# Designing a minibinder against a Microvirgula lysozyme inhibitor domain

The target is a protein from Microvirgula that contains a C-type lysozyme inhibitor domain. The site spans several strands and their neighboring loops, mixing aromatic, aliphatic and polar side chains. The binder is a helical protein of 71 residues.

Target sequence: MTLRPGLLYPALLAALLAAPAAKAAGVDRYRCDNGVRFTVRDMPLDLSGLTRVDLRYRDRHYLLTPVASEQGNRFENAQLVWQWQTDPPGSALFWRGADGEHRFAENCRQIG

Starting binder: SEKVDALIAEAERYAEETGAPGRAAPLIEELRRIRDSDERDDEEKLSRVAFKTFKFFASKAFFERVEAILR

Backbone model:
């Protein structure tokens, strides 16, 4: 054992900083046709078996609940919809307002 | 995990029943990689597998089958 306490601390701090920036476990990154980017992390299952997701866009977090719908796979809350389709594969983002849903990103695909 | 195995098997069966086994094959391979990975504990594997399948299958029927497995 040849490591000194001072050398260990700098290496540990660097590893911690690099790990969150380089490989955030359980976080998927997305990019859309208009340059919008966001991340999604699946949350632990609740007692009913629902897999909610934490979608982060512009440093805000949106907790979304899966919803089966005639339009396909959705994750949504009162403010935001993340809508998936399987053919062709891809997704879109919508803001929810009093007069309906407004798409602000499309062809969102996972990049990492 | 027994539930992870059951969910993957259910996704395979559902894909066959709905005429999508070829389209679902890459998903099933990814689910197996998650099951076999040492990077996550069983609870994290289960949430990840459920999330991937919810994303892929747009169906209330599939949602109800998953819910029954996870109880």
């Amino acid at each position: 054992m040849t490591l000194r306490p001072g050398l260990l601390y700098p290496a540990l701090l660097a590893a911690l900083l690099a790990a969150p920036a380089a490989k955030a476990a359980g976080v998927d990154r997305y990019r859309c046709d208009n340059g919008v980017r966001f991340t999604v992390r699946d949350m632990p299952l609740d007692l009913s078996g629902l897999t909610r997701v934490d979608l982060r866009y512009r440093d805000r977090h949106y907790l979304l609940t899966p919803v089966a719908s005639e339009q396909g796979n959705r994750f949504e809350n009162a403010q935001l919809v993340w809508q998936w389709q399987t053919d062709p594969p891809g997704s879109a983002l919508f803001w929810r307002g009093a007069d309906g849903e407004h798409r602000f990103a499309e062809n969102c695909r996972q990049i990492g | 995990s027994e539930k992870v195995d059951a969910l993957i098997a259910e996704a395979e069966r559902y894909a066959e029943e709905t005429g999508a086994p070829g389209r679902a094959a890459p998903l099933i391979e990814e689910l197996r990689r998650i099951r076999d990975s040492d990077e996550r504990d069983d609870e994290e594997k289960l949430s990840r597998v459920a999330f991937k399948t919810f994303k892929f299958f747009a169906s209330k029927a599939f949602f109800e089958r998953v819910e029954a497995i996870l109880r």

All structures and binding effects here are computed predictions, not experimental findings. Each mutant carries replacements in the binder and is compared with the parent sequence, meaning the best design up to that point.

## 1. L31A, F54W and A61E

What do L31A, F54W and A61E do to target engagement?

Prediction: Probably much weaker engagement. In the parent sequence, F54 on helix 3 rests against target T51 and makes a backbone hydrogen bond to target N73, while L31 and A61 have no lasting target contact. The mutant cannot be placed reliably. Tryptophan may be too bulky, though the other replacements could disturb the binder's fold.

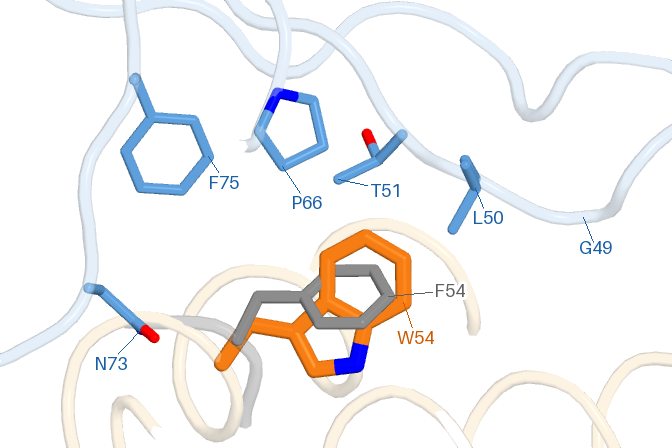
F54W near target T51, N73 and F75, with the old side chain gray, the new one orange and target residues blue. Only one of the repeated predictions is pictured each time, with dashes for its possible hydrogen bonds; some don't hold up in repeat predictions, and the text doesn't count them.

## 2. L70K

In brief, what is the effect of L70K on binding?

Prediction: Strongly negative. L70 on helix 4 lies against target L45 and G49, and with lysine no dependable complex emerges. A charge plausibly suits this nonpolar patch poorly.

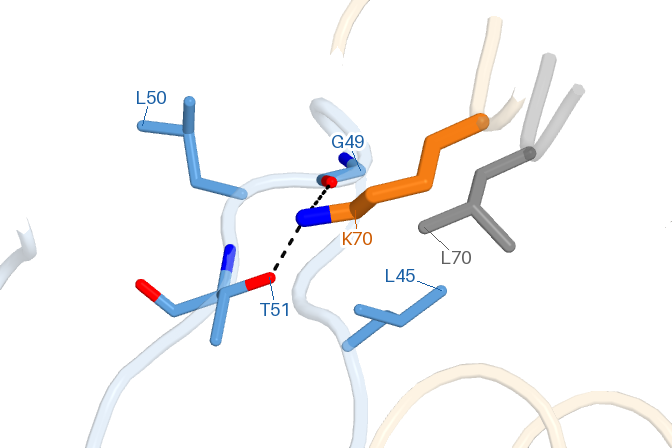
L70K beside target L45 and G49.

## 3. F54I and L70N

A colleague thinks the F54I, L70N mutant binds more poorly than the parent sequence. Is that so?

Prediction: No, it should bind more strongly. I54 keeps the backbone hydrogen bond to target N73 and leans on that residue instead of target T51. N70 stays against target L45 and G49, adding a hydrogen bond to the G49 backbone, which may explain how a neutral amide fits here. Binder K55 loses its hydrogen bond to target Y30. Neither replacement can be credited alone, and both carry forward.

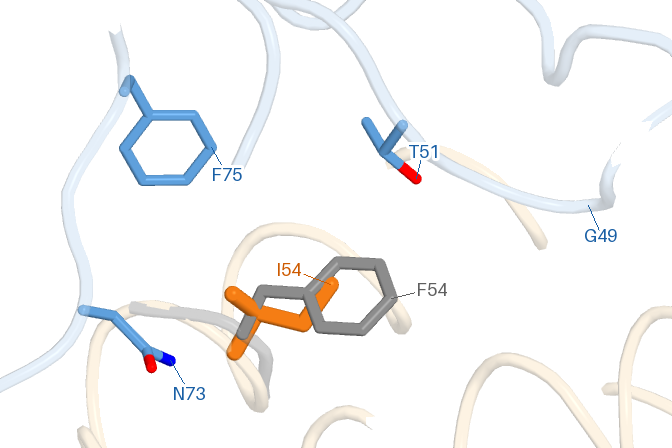
F54I near target T51, N73 and F75.

## 4. S47A and A50G

Predict the consequence of S47A and A50G for engagement.

Prediction: Probably far weaker engagement. Binder S47 hydrogen-bonds to target D42, and binder A50 grazes target T51. The mutant has no reliable placement. Alanine removes the hydroxyl and glycine may loosen helix 3, but their effects cannot be separated.

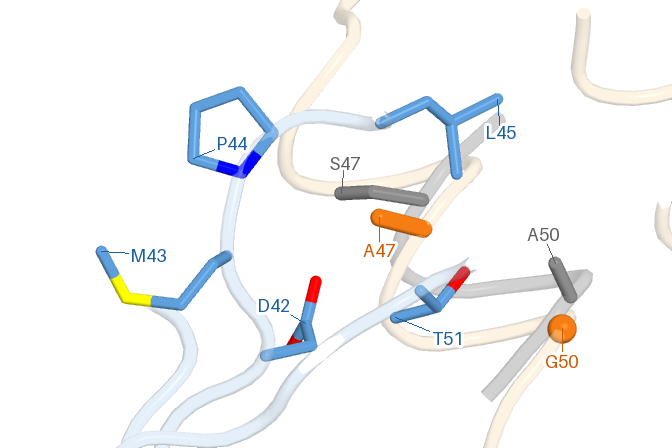
S47A and A50G near target D42 and T51, with the mutant overlaid on the earlier design's pose.

## 5. S59H and F63M

How do S59H and F63M affect binding?

Prediction: Neutral. Binder loop residue 59 trades a glancing contact with target N73 for equally light ones with target S69 and E70. M63 covers target P66 and A68 as phenylalanine does, suggesting that a ring is not essential. The parent sequence stays.

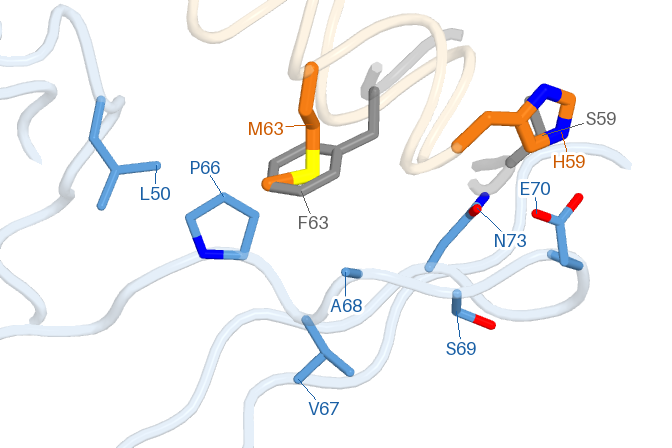
F63M and S59H near target P66, A68, S69 and E70.

## 6. I54N and K55M

Is the I54N, K55M mutant a poorer binder, as a colleague suspects?

Prediction: Yes, the model agrees. N54 loses isoleucine's packing and backbone hydrogen bond with target N73 and only brushes target T51. M55 retains lysine's contacts with target W82 and W84 and adds F75. Binder A50 and E67 also gain contacts with target L45 and S48, respectively. The losses at position 54 seem the likelier cause.

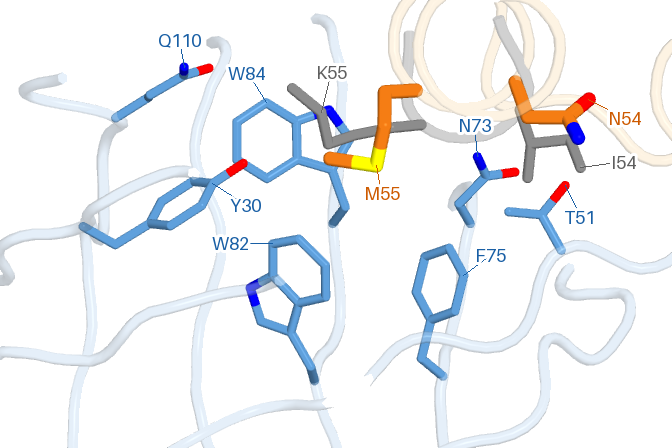
K55M and I54N near target N73, F75, W82 and W84.

## 7. E43Q

How does engagement respond to E43Q?

Prediction: It probably weakens sharply. Binder E43, on helix 3, only skims target P44, yet removing its charge leaves no credible complex. The contacts do not explain this.

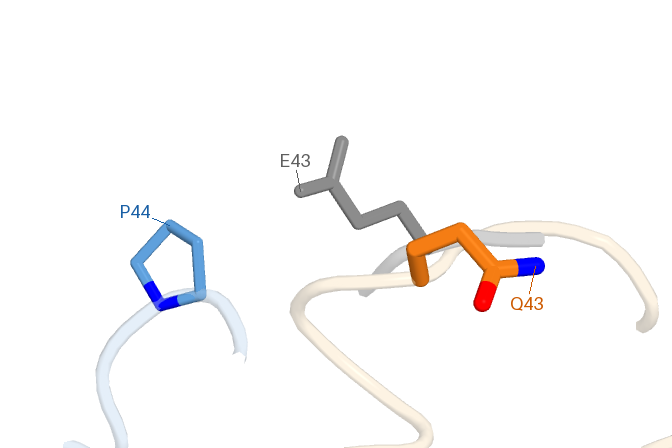
E43Q beside target P44, with the mutant superimposed on the earlier design's pose.

## 8. R71H

Briefly, what does R71H do to binding?

Prediction: The effect is strongly negative. R71, the binder's last residue, makes only marginal contact with target S48, but the mutant cannot be docked with confidence. So light a contact offers no clear reason.

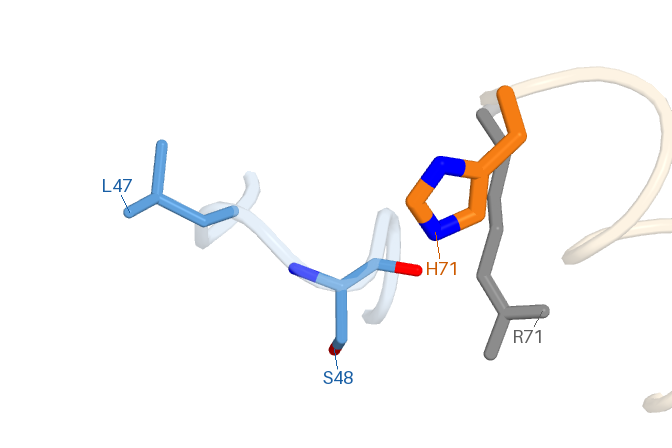
R71H near target L47 and S48, with the mutant overlaid on the earlier design's pose.

## 9. F51S and N70E

A colleague expects F51S with N70E to weaken binding. Do you agree?

Prediction: Yes, and by a wide margin. Binder F51 sits against target V40, D42, V53, F75 and W82, a largely hydrophobic surface that serine is too small to cover. N70E puts a charge where asparagine meets target L45 and G49. Either could explain why no convincing complex forms.

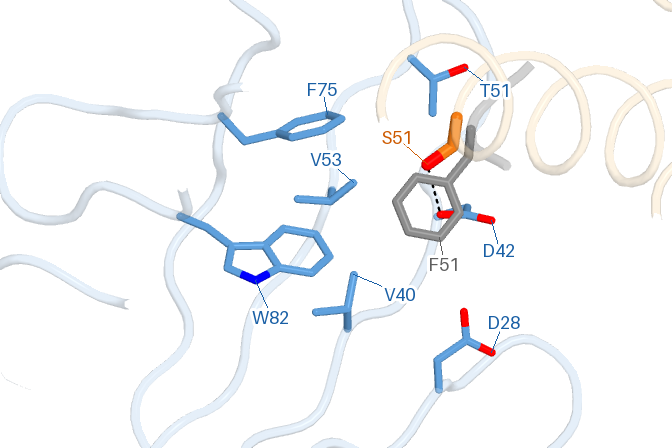
F51S among target V40, D42, V53, F75 and W82.

## 10. A58N and E67H

What follows for engagement from A58N and E67H?

Prediction: Probably stronger engagement. In the binder's loop, A58 just reaches target G72, N73 and W84, whereas N58 rests on G72 and hydrogen-bonds to the backbones of target N73 and Q85. H67 keeps glutamate's contact with target L50 and adds a hydrogen bond to the target S48 backbone. Binder K55 gains hydrogen bonds to target Y30 and Q110. Both new side chains appear to satisfy exposed backbone groups, and they carry forward together.

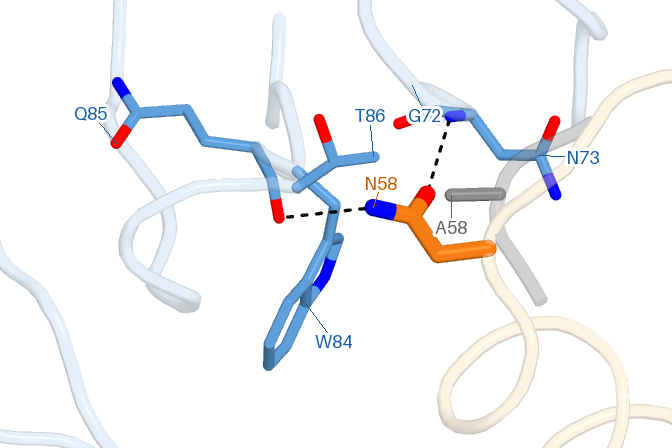
A58N near target G72, N73 and Q85.

## 11. S47G

What is the effect of S47G on binding?

Prediction: Positive. Serine's hydrogen bond to target D42 disappears, and G47 lightly touches target D42, M43, L45 and T51. Binder E43 leaves target P44 for a backbone-to-backbone hydrogen bond with target L45, while binder E44 settles on target P44 and binder A50 on target T51. Binder R48 loses its salt bridge with target D28 and its backbone hydrogen bond to target D42. Removing the side chain may let helix 3 seat more closely. G47 carries forward.

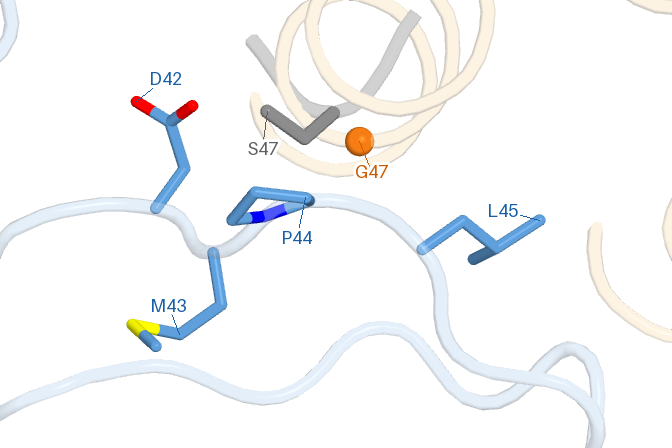
S47G beside target D42, M43, P44 and L45.

## 12. A20R, E43Q and F63L

Does the A20R, E43Q, F63L mutant bind more poorly, as a colleague believes?

Prediction: Yes, weaker binding is expected. Binder position 20 has no stable target contact either way, and Q43 preserves the backbone bond with target L45. L63 keeps phenylalanine's contacts with target P66, V67 and A68 and adds N73. Binder N58 gains packing on target G72, and binder K55 a hydrogen bond to target Y30. However, N58 loses its bond to target N73, and binder K60 its packing on target S69 and E70. These losses may matter, but cannot be traced to one replacement.

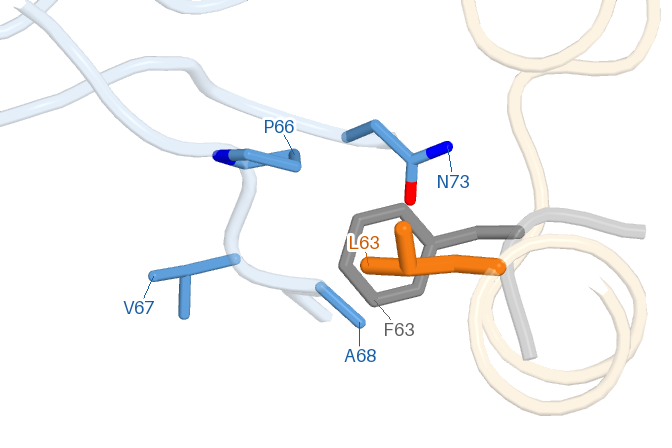
F63L near target P66, V67, A68 and N73.

## 13. E43Q

Predict the consequence of E43Q for engagement in the current parent sequence.

Prediction: Probably no change. Glutamine makes the same backbone hydrogen bond with target L45 as glutamate, an interaction that needs no side-chain charge. The contrast with mutant 7 suggests that tolerance depends on the surrounding sequence. The binder keeps E43.

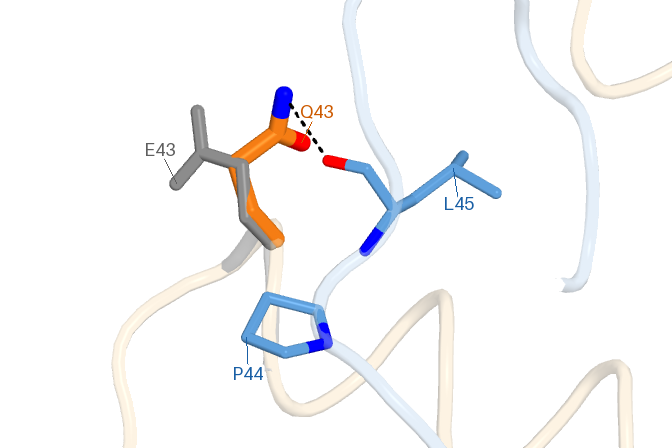
E43Q beside target P44 and L45.

## 14. F51S and K60F

In brief, how do F51S and K60F affect binding?

Prediction: Very negatively. Serine removes the ring lying on target D42, V53, F75 and W82. Phenylalanine removes binder K60, which runs along target A68, S69 and E70 and forms a salt bridge with E70. No trustworthy complex results, and either loss could be responsible.

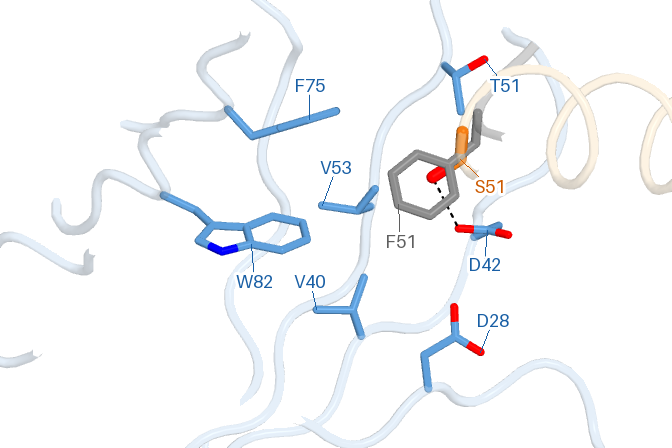
F51S near target D42, V53, F75 and W82.

## 15. K55M, F63L and N70L

A colleague thinks K55M, F63L and N70L together weaken binding. What is your view?

Prediction: No, stronger binding is expected. K55 touches target W84, with a salt bridge to target D28 and a hydrogen bond to target Q110. M55 gives up those polar links and nestles against target F75, W82 and W84, aromatic rings well suited to methionine. L63 keeps target P66 and V67 but not A68, and the restored L70 keeps target L45 but not G49. Binder N58 gains packing on target G72 and N73, while binder F51 releases target F75 and W82, and binder A50 releases target T51.

All three carry forward. K55M and F63L each also occur in a less favorable mutant, so the gain belongs to the combination.

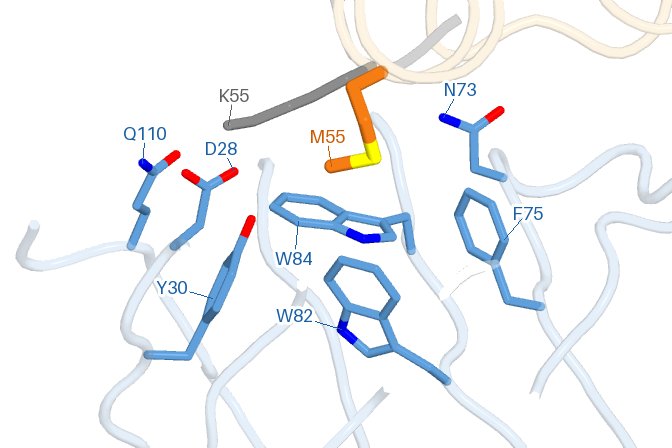
K55M near target D28, F75, W82, W84 and Q110.

## 16. E43L and A50F

What do E43L and A50F mean for engagement?

Prediction: Probably much weaker engagement. Binder E43 shares a backbone bond with target L45, and binder A50 scarcely meets target T51. The mutant finds no reliable position. Leucine could in principle keep that bond, so crowding by phenylalanine is a plausible, unproven cause.

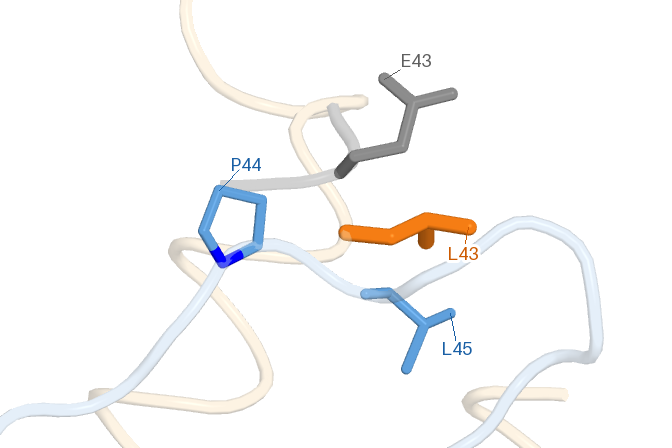
E43L near target P44 and L45, with the mutant superimposed on the earlier design's pose.

## 17. E43D and K60F

Briefly, what is the effect of E43D and K60F on binding?

Prediction: Strongly negative. D43 loses the bond with target L45. F60 lies on target V67 and A68, abandoning lysine's contacts with target S69 and E70, including the salt bridge. Binder E44, I54 and N58 lose packing on target P44, F75 and N73, respectively. New contacts from binder H67 to target L50 and T51 apparently cannot compensate.

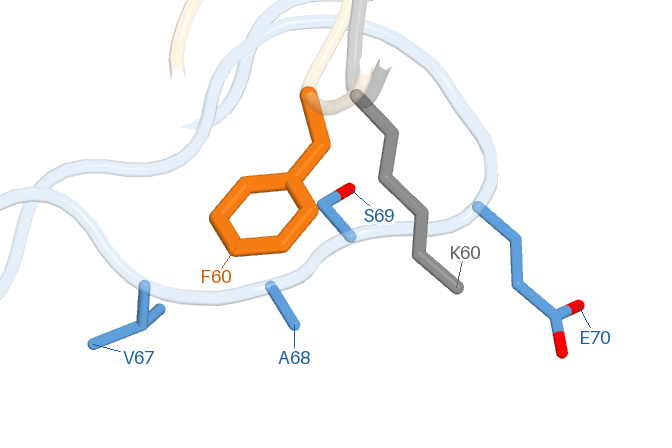
K60F near target V67, A68, S69 and E70.

## What this target wants from a binder

Mutant 15 is the best overall and is predicted to bind far better than the starting design, with a confidently modelled interface. Its net replacements are S47G, F54I, K55M, A58N, F63L and E67H.

Final binder: SEKVDALIAEAERYAEETGAPGRAAPLIEELRRIRDSDERDDEEKLGRVAFKTIMFFNSKAFLERVHAILR

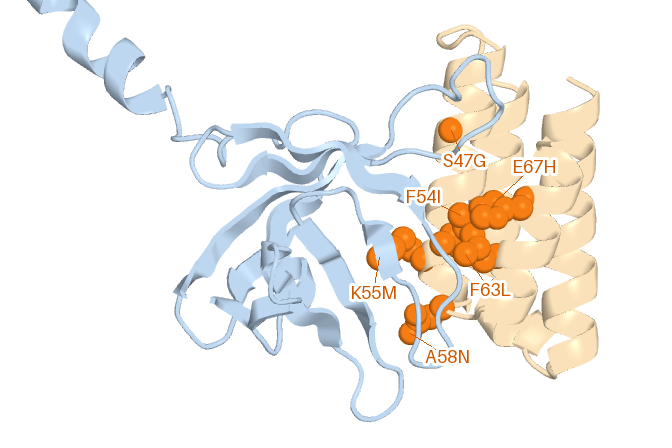
The final complex, with the target pale blue, the binder pale orange and side chains that differ from the start as orange spheres.

The predictions favor a hydrophobic center on binder helix 3: F51 against target V40, D42 and V53, I54 against target F75, and M55 among target F75, W82 and W84. Earlier in that helix they favor glycine at 47, the one improvement isolated by a single replacement. Nearby, binder E43 and L46 meet target L45, binder E44 meets target P44, and binder R48 pairs with target D42.

Beyond helix 3, they favor an amide at binder position 58 for the backbones of target N73 and Q85, and lysine at 60 opposite target E70. A nonpolar side chain suits binder position 63, beside target P66 and V67, and leucine or asparagine suits 70, beside target L45.

The predictions argue against lysine at binder position 70 and histidine at 71. They also disfavor serine at 51, phenylalanine at 60, glutamate at 70, tryptophan or asparagine at 54, glycine or phenylalanine at 50, and leucine or aspartate at 43, although these appear only alongside other replacements.